The core-binding domain of the tyrosine recombinase XerD from Chlorobaculum tepidum poses a mixed chemical problem. On the largely helical site considered here, charged glutamates and arginines lie beside tryptophan, leucine and isoleucine. A binder has to cover greasy surface while leaving the polar groups with partners or access to water.

Target sequence: EPWRKTLETFLNYLTLERNFSGNTRASYLNDLGRYLAWLHECGVKPEEAAPGDIRKFIQELHEIGLEASSIARNISAIRSFHKFLL

Starting nanobody: EVQLVESGGGLVQPGGSLRLSCAASGFTLKQYAMSWVRQAPGKGLEWIGRIWGSLPPKYNPSLKSLVTISRDNSKNTLYLQMNSLRAEDTATYYCARANFYFTGTSIGELDYWGQGTTVTVSS

Predicted starting complex, target first:
Amino acid sequence: EPWRKTLETFLNYLTLERNFSGNTRASYLNDLGRYLAWLHECGVKPEEAAPGDIRKFIQELHEIGLEASSIARNISAIRSFHKFLL
Amino acid sequence: EVQLVESGGGLVQPGGSLRLSCAASGFTLKQYAMSWVRQAPGKGLEWIGRIWGSLPPKYNPSLKSLVTISRDNSKNTLYLQMNSLRAEDTATYYCARANFYFTGTSIGELDYWGQGTTVTVSS
Repeated sequence: EPWRKTLETFLNYLTLERNFSGNTRASYLNDLGRYLAWLHECGVKPEEAAPGDIRKFIQELHEIGLEASSIARNISAIRSFHKFLL
Repeated sequence: EVQLVESGGGLVQPGGSLRLSCAASGFTLKQYAMSWVRQAPGKGLEWIGRIWGSLPPKYNPSLKSLVTISRDNSKNTLYLQMNSLRAEDTATYYCARANFYFTGTSIGELDYWGQGTTVTVSS
């Protein structure tokens, strides 16, 4: 899927620019991978995701019981990813 | 340690019903896509369906009318309800967990598997 390639490009860019470790890269992959898979299941393309779509995903994370720190990390990753897309 | 243990298999007559259970430990079921897969004797793996977070379960279209997937989060247990069973439903039934960033709709996405429980549909 196109978003998998784009995600891989983003993570490689962060690794080079911010000297991300393999563990940090894996954590970002898990967080953004779930987000992008969820958007796909909801019929939303990443480049067309609106603030409302992101809010629905954050609500889903609360519903499935993720801790606040994990949710905060997801929010940061999603914001960074969308900045990269611009 | 991630473990998945299926139970509830056995001999059932054609037209009968059976509920399979999958007890999970080492992770919270609700946070991962969980799938049921079966393998009839001498045949390949057949994906049955999956449940993922708060989204509705998704099913193999050829089996949709025969099966229902549910879970009990308080028991960390996944269920497969099967109705109107036929001889061709004789198989080993597995529960499996998808990797965190997969949706559990493809067998290749499944990273942890149970031992399986065998269902035999016979007179």

Every structure and binding outcome described here is computed rather than measured. Residues are numbered sequentially along each chain, not by an antibody scheme.

All three of the nanobody's binding loops start in contact. In CDR1, K30 and Q31 sit against target I64. In CDR2, W52 lies across target R34, A37, W38 and E41, S54 hydrogen-bonds to target E60, and R50 and K58 form salt bridges with target E41. In CDR3, F100 and Y101 meet the helix around target N30. Each variant mutates the working design, the best nanobody so far, and is compared with it.

## Variant 1: Three changes in CDR2

What happens when W52K, L55R and K58H are made together?

Result: The combination is predicted to weaken binding greatly. It replaces the broad tryptophan ring, a leucine resting on target E41 and a lysine paired with that glutamate. No reliable pose emerges, so the new contacts are unknown and no single mutation can be blamed.

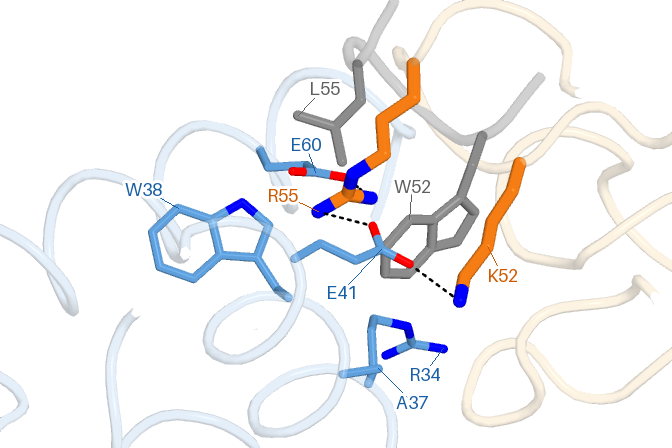
W52K and L55R beside target R34, A37, W38 and E41, with old side chains gray, new ones orange and target residues blue. In every panel, a dashed line is a polar contact in that particular model; only those that persist from model to model count as bonds in the text.

## Variant 2: Tyrosine at 100

Does adding a hydroxyl in CDR3 with F100Y matter?

Result: F100Y is predicted to strengthen binding, and it joins the working design. The ring still lies against target N30 and R34, and a backbone hydrogen bond to R34 appears. A ring with a polar tip may suit these polar neighbors better.

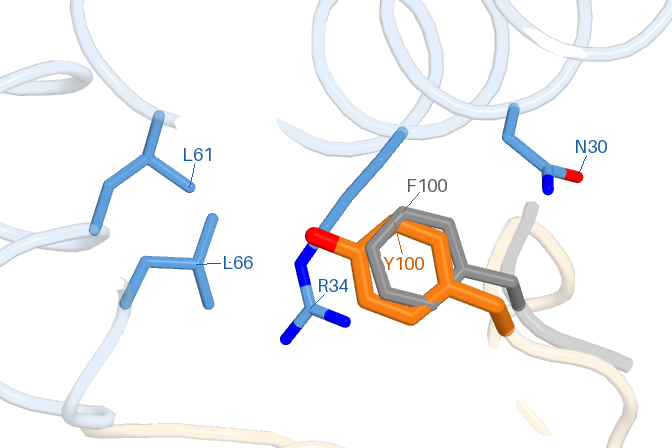
F100Y with target N30, R34, L61 and L66.

## Variant 3: Phenylalanine at 101

What about removing the hydroxyl next door, with Y101F?

Result: Predicted binding weakens, so Y101 stays. The ring keeps target L29, G33 and R34 but loses N30, suggesting that the hydroxyl helps seat it. Other contacts shift too: binder F102 and T103 gain packing, while binder L55 leaves target W38 and E41.

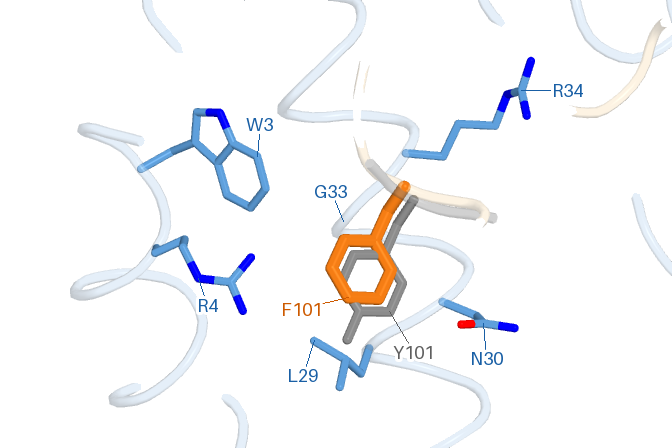
Y101F with target L29, N30, G33 and R34.

## Variant 4: Changes in CDR1 and CDR3

How do K30R, Y100P and T103G fare together?

Result: This variant is predicted to weaken binding sharply. Binder R30 still meets target I64, and binder position 103 remains marginal. Proline at 100 keeps target N30 but loses both packing and the hydrogen bond to R34, while binder Y101 slips off target G33 and R34. Proline's lack of an aromatic ring and backbone NH could explain this, though its effect is not isolated.

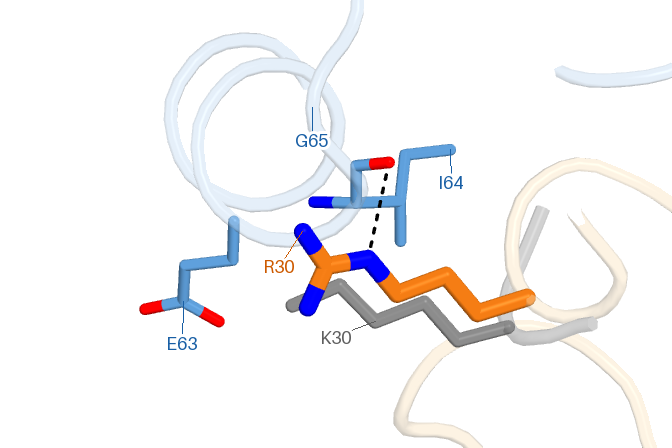
K30R with target E63, I64 and G65.

## Variant 5: Arginine at 30

What does K30R do alone?

Result: Predicted binding is essentially unchanged, and K30 stays. Arginine preserves the packing against target I64 and the hydrogen bond to the E63 backbone, adding another to the I64 backbone. One long cation seems as good as the other, which points to the CDR3 mutations as the previous variant's problem.

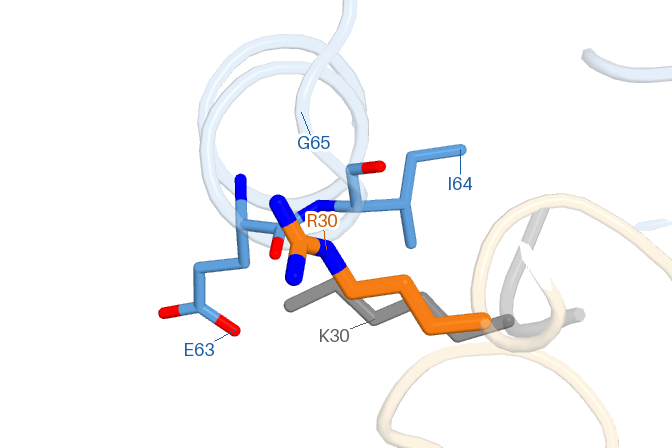
K30R beside target E63, I64 and G65.

## Variant 6: Changes in CDR2 and CDR3

What follows from combining S54N, Y101Q and E109H?

Result: A large loss of binding is predicted. Binder N54 adds contacts with target E60 and E63, and binder H109 grazes target R4. Glutamine at 101 makes a backbone hydrogen bond to target R4 but keeps only L29 of the tyrosine's partners. Binder W52 also loses target R34 and W38. The new polar contacts apparently cannot replace the aromatic packing.

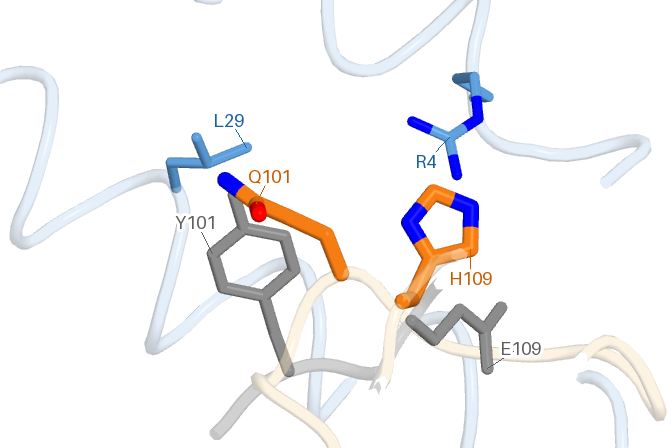
Y101Q and E109H near target R4 and L29, with the old binder laid onto the new pose.

## Variant 7: Aspartate at 101

With target R34 nearby, how does the negative charge of Y101D fare?

Result: The mutation is predicted to weaken binding. Aspartate touches target N30 and G33, loses L29 and R34, and forms no salt bridge. It is probably too short to cover the stretch of helix that tyrosine spans.

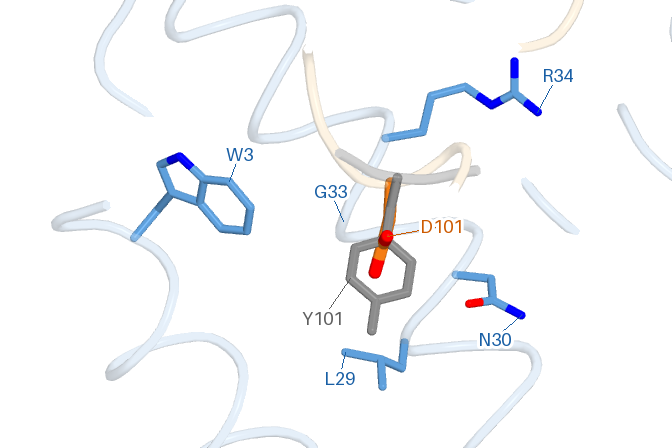
Y101D with target L29, N30, G33 and R34.

## Variant 8: Aspartate at 100

And the same charge one position earlier, with Y100D?

Result: Binding is again predicted to weaken. Aspartate hydrogen-bonds to target N30 but gives up R34, as do binder W52 and Y101. A new salt bridge between binder K30 and target E63 does not make up the difference. The target arginine seems better served by rings lying against it than by a nearby acid.

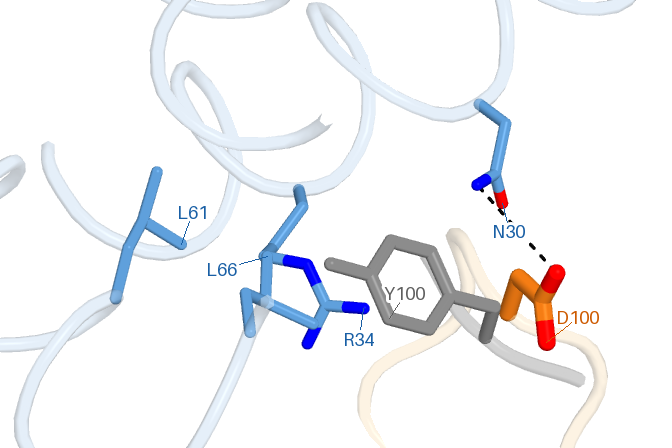
Y100D with target N30, R34, L61 and L66.

## Variant 9: Phenylalanine at 55

What does a larger hydrophobic side chain in CDR2, L55F, do?

Result: It is predicted to strengthen binding and is carried forward. Leucine reaches target W38 and E41, and phenylalanine keeps both while extending to C42. The broader ring plausibly covers this partly nonpolar patch more fully, even though binder W52 loses contact with target R34.

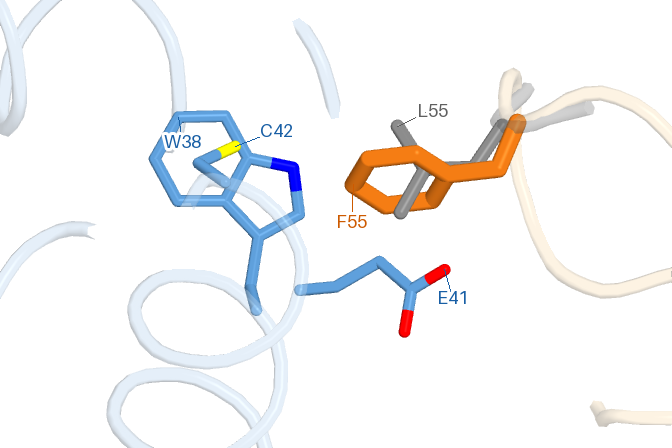
L55F with target W38, E41 and C42.

## Variant 10: Serine at 102

What happens when F102S removes a ring from CDR3?

Result: Predicted binding holds steady, and the working design keeps F102. The phenylalanine only brushes target R4, and serine has no consistent partner. This ring appears to contribute little.

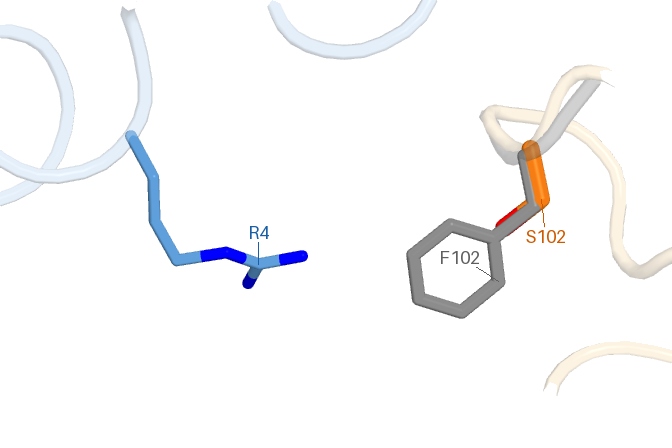
F102S near target R4.

## Variant 11: One change per loop

How do K30R, S54T and G108D act together?

Result: They leave predicted binding about where it was. Binder R30 keeps the lysine's contacts, and binder D108 makes no lasting contact. Threonine at 54 retains the hydrogen bonds to target E60, trading the one to E63 for packing against both glutamates. That may be an even exchange, and the mutations are not kept.

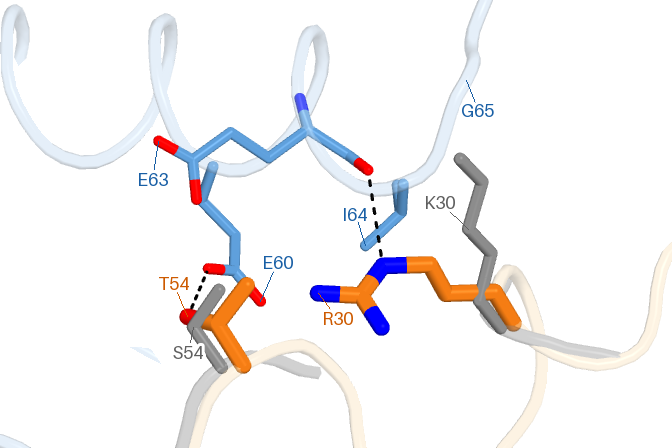
S54T and K30R with target E60, E63, I64 and G65.

## Variant 12: Arginine at 52

What if W52R places a positive charge beside target E41?

Result: W52R is predicted to weaken binding. Arginine forms a salt bridge with target E41 but sacrifices the tryptophan's packing against A37, W38 and E41. Binder Q31 and Y100 also lose their backbone hydrogen bonds to target R34. With binder R50 and K58 already near the glutamate, another cation probably offers less than a broad ring.

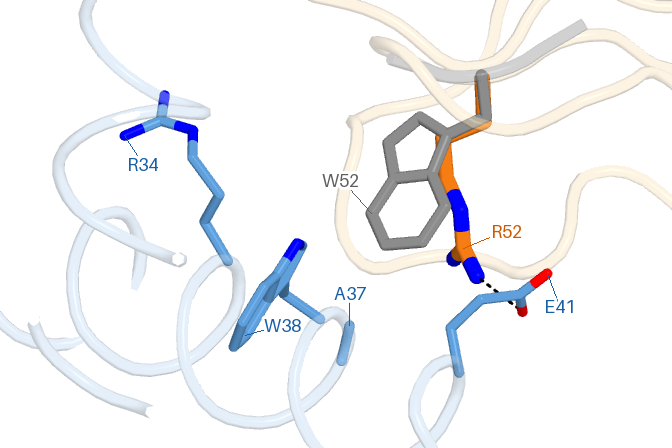
W52R with target R34, A37, W38 and E41.

## Variant 13: Phenylalanine at 100

With F55 in the binder, what does the reversal Y100F do?

Result: Predicted binding weakens, so Y100 stays. Phenylalanine keeps target N30 and R34, including the backbone hydrogen bond, and even adds L66, while binder Y101 loses target N30. Tyrosine is thus favored in both directions, but that hydrogen bond cannot be the whole reason, and the contacts offer no clear alternative.

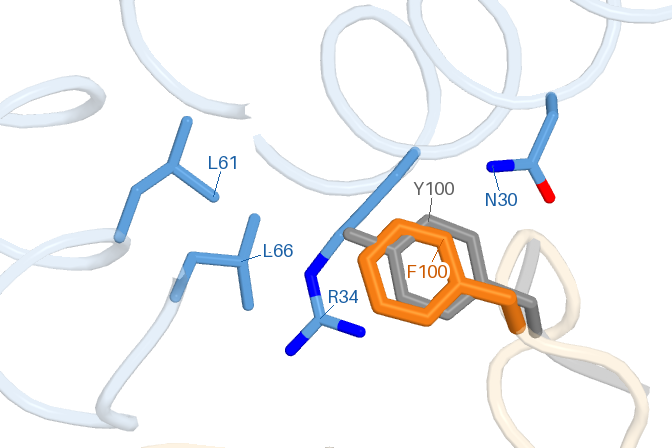
Y100F with target N30, R34, L61 and L66.

## Variant 14: Isoleucine at 30

Does removing a CDR1 charge with K30I make a difference?

Result: No appreciable change in binding is predicted, and the mutation is set aside. Isoleucine loses the hydrogen bond to the target E63 backbone but still rests on I64. Lysine, arginine and isoleucine all offer hydrocarbon for that contact, which may explain the tolerance.

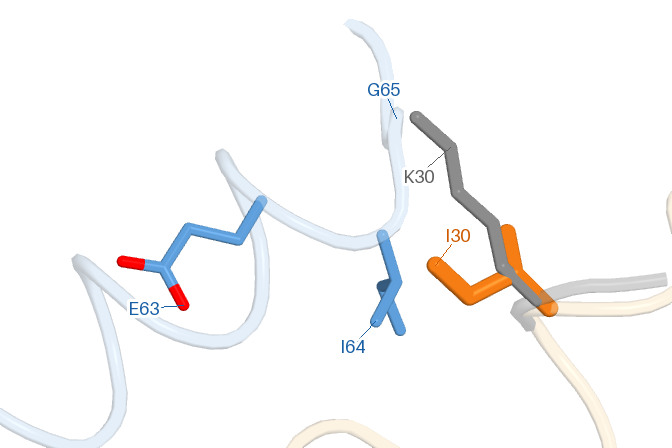
K30I with target E63, I64 and G65.

## Variant 15: Positions 30, 54 and 99

What happens when K30R and S54T are joined by N99P?

Result: The trio is predicted to strengthen binding, and all three enter the working design. Binder R30 keeps only its packing against target I64, binder T54 packs against target E60 and E63, and binder W52 regains target R34. Neither residue at binder position 99 makes steady contact. Since K30R and S54T are neutral alongside G108D, proline may help by stiffening CDR3, but it is never tested alone.

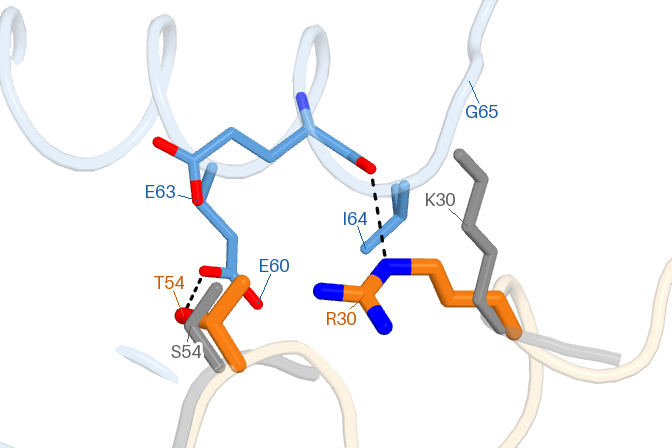
S54T and K30R beside target E60, E63, I64 and G65.

## Variant 16: Asparagine at 55

How does the smaller, polar side chain of F55N fare?

Result: It is predicted to weaken binding slightly. Asparagine only skims target W38 and E41 and no longer reaches C42. This fits a modest benefit from covering the patch with a hydrophobic ring.

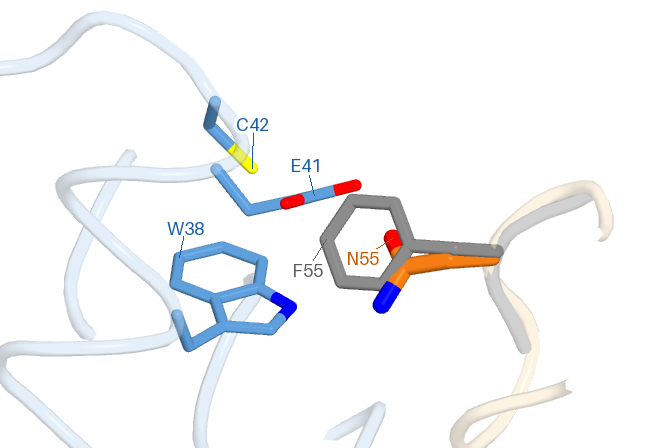
F55N with target W38, E41 and C42.

## Variant 17: Aspartate at 31

What comes of swapping an amide for an acid in CDR1, with Q31D?

Result: Predicted binding weakens dramatically. Glutamine hydrogen-bonds to the backbone of target I64 and G65 and packs against I64 and L66. Aspartate loses all of this, keeping only the backbone hydrogen bond to target R34, and binder W52, Y100 and Y101 each lose a contact with that arginine. The likely reason is that aspartate is shorter and its side chain cannot donate hydrogen bonds to backbone carbonyls.

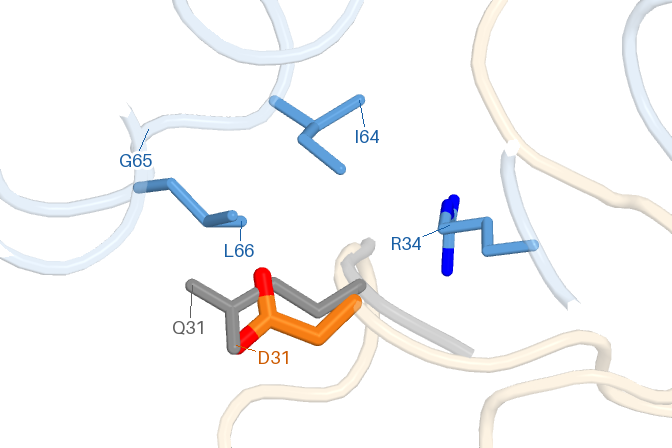
Q31D with target R34, I64, G65 and L66.

## Variant 18: Positions 55, 102 and 109

What is the joint effect of F55M, F102Y and E109N?

Result: Together they are predicted to weaken binding. Methionine keeps target W38 and E41 but misses C42, and binder Y102 stays peripheral. E109N removes a negative charge close to target E1, yet any relief is outweighed. Reduced coverage by binder residue 55 is a plausible but unproven cause.

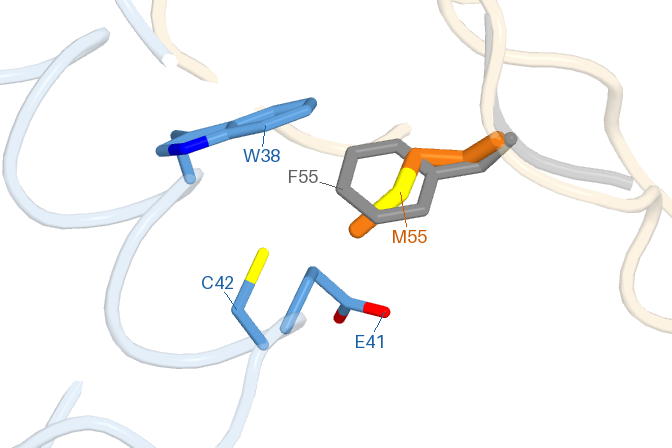
F55M with target W38, E41 and C42.

## Variant 19: Positions 52, 54 and 55

How does CDR2 respond to W52E, T54N and F55M?

Result: The set is predicted to weaken binding severely. It removes both rings that lie against target W38 and puts an acid where target E41 could repel it. The modelled pose is too uncertain to confirm either explanation.

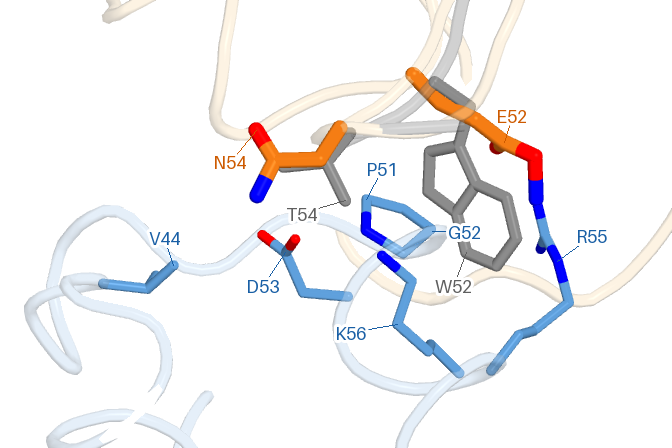
W52E and T54N with target V44, P51, G52, D53, R55 and K56, the old binder laid onto the new pose.

## What this target wants

The best design is variant 15, which carries K30R, S54T, L55F, N99P and F100Y and is predicted to bind far more strongly than the start.

Final sequence: EVQLVESGGGLVQPGGSLRLSCAASGFTLRQYAMSWVRQAPGKGLEWIGRIWGTFPPKYNPSLKSLVTISRDNSKNTLYLQMNSLRAEDTATYYCARAPYYFTGTSIGELDYWGQGTTVTVSS

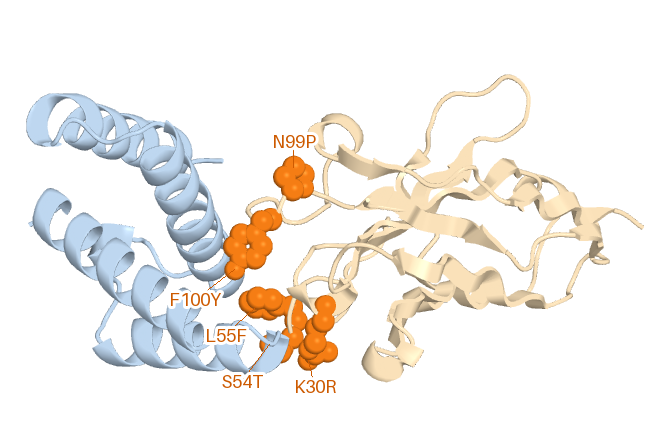
The whole final complex, with the target pale blue, the binder pale orange and side chains that differ from the start as orange spheres.

The predictions favor aromatic coverage of the target surface from L29 to C42. On the binder, that means tryptophan at 52, phenylalanine at 55 and tyrosines at 100 and 101, where even phenylalanine does less well.

They also favor well-placed polar groups around those rings. Binder Q31 offers a long, neutral amide to the backbone of target I64 and G65, serine or threonine at binder 54 hydrogen-bonds to target E60, and binder R50 and K58 pair with target E41, though neither is tested alone. Proline at binder 99 is favored in combination with R30 and T54, while binder positions 30 and 102 tolerate the single substitutions tried.

The changes to avoid, by these predictions, are acids at binder 31, 100 or 101 and a charged residue in place of binder W52. On this surface, a new salt bridge or hydrogen bond is not expected to repay the loss of a well-seated ring.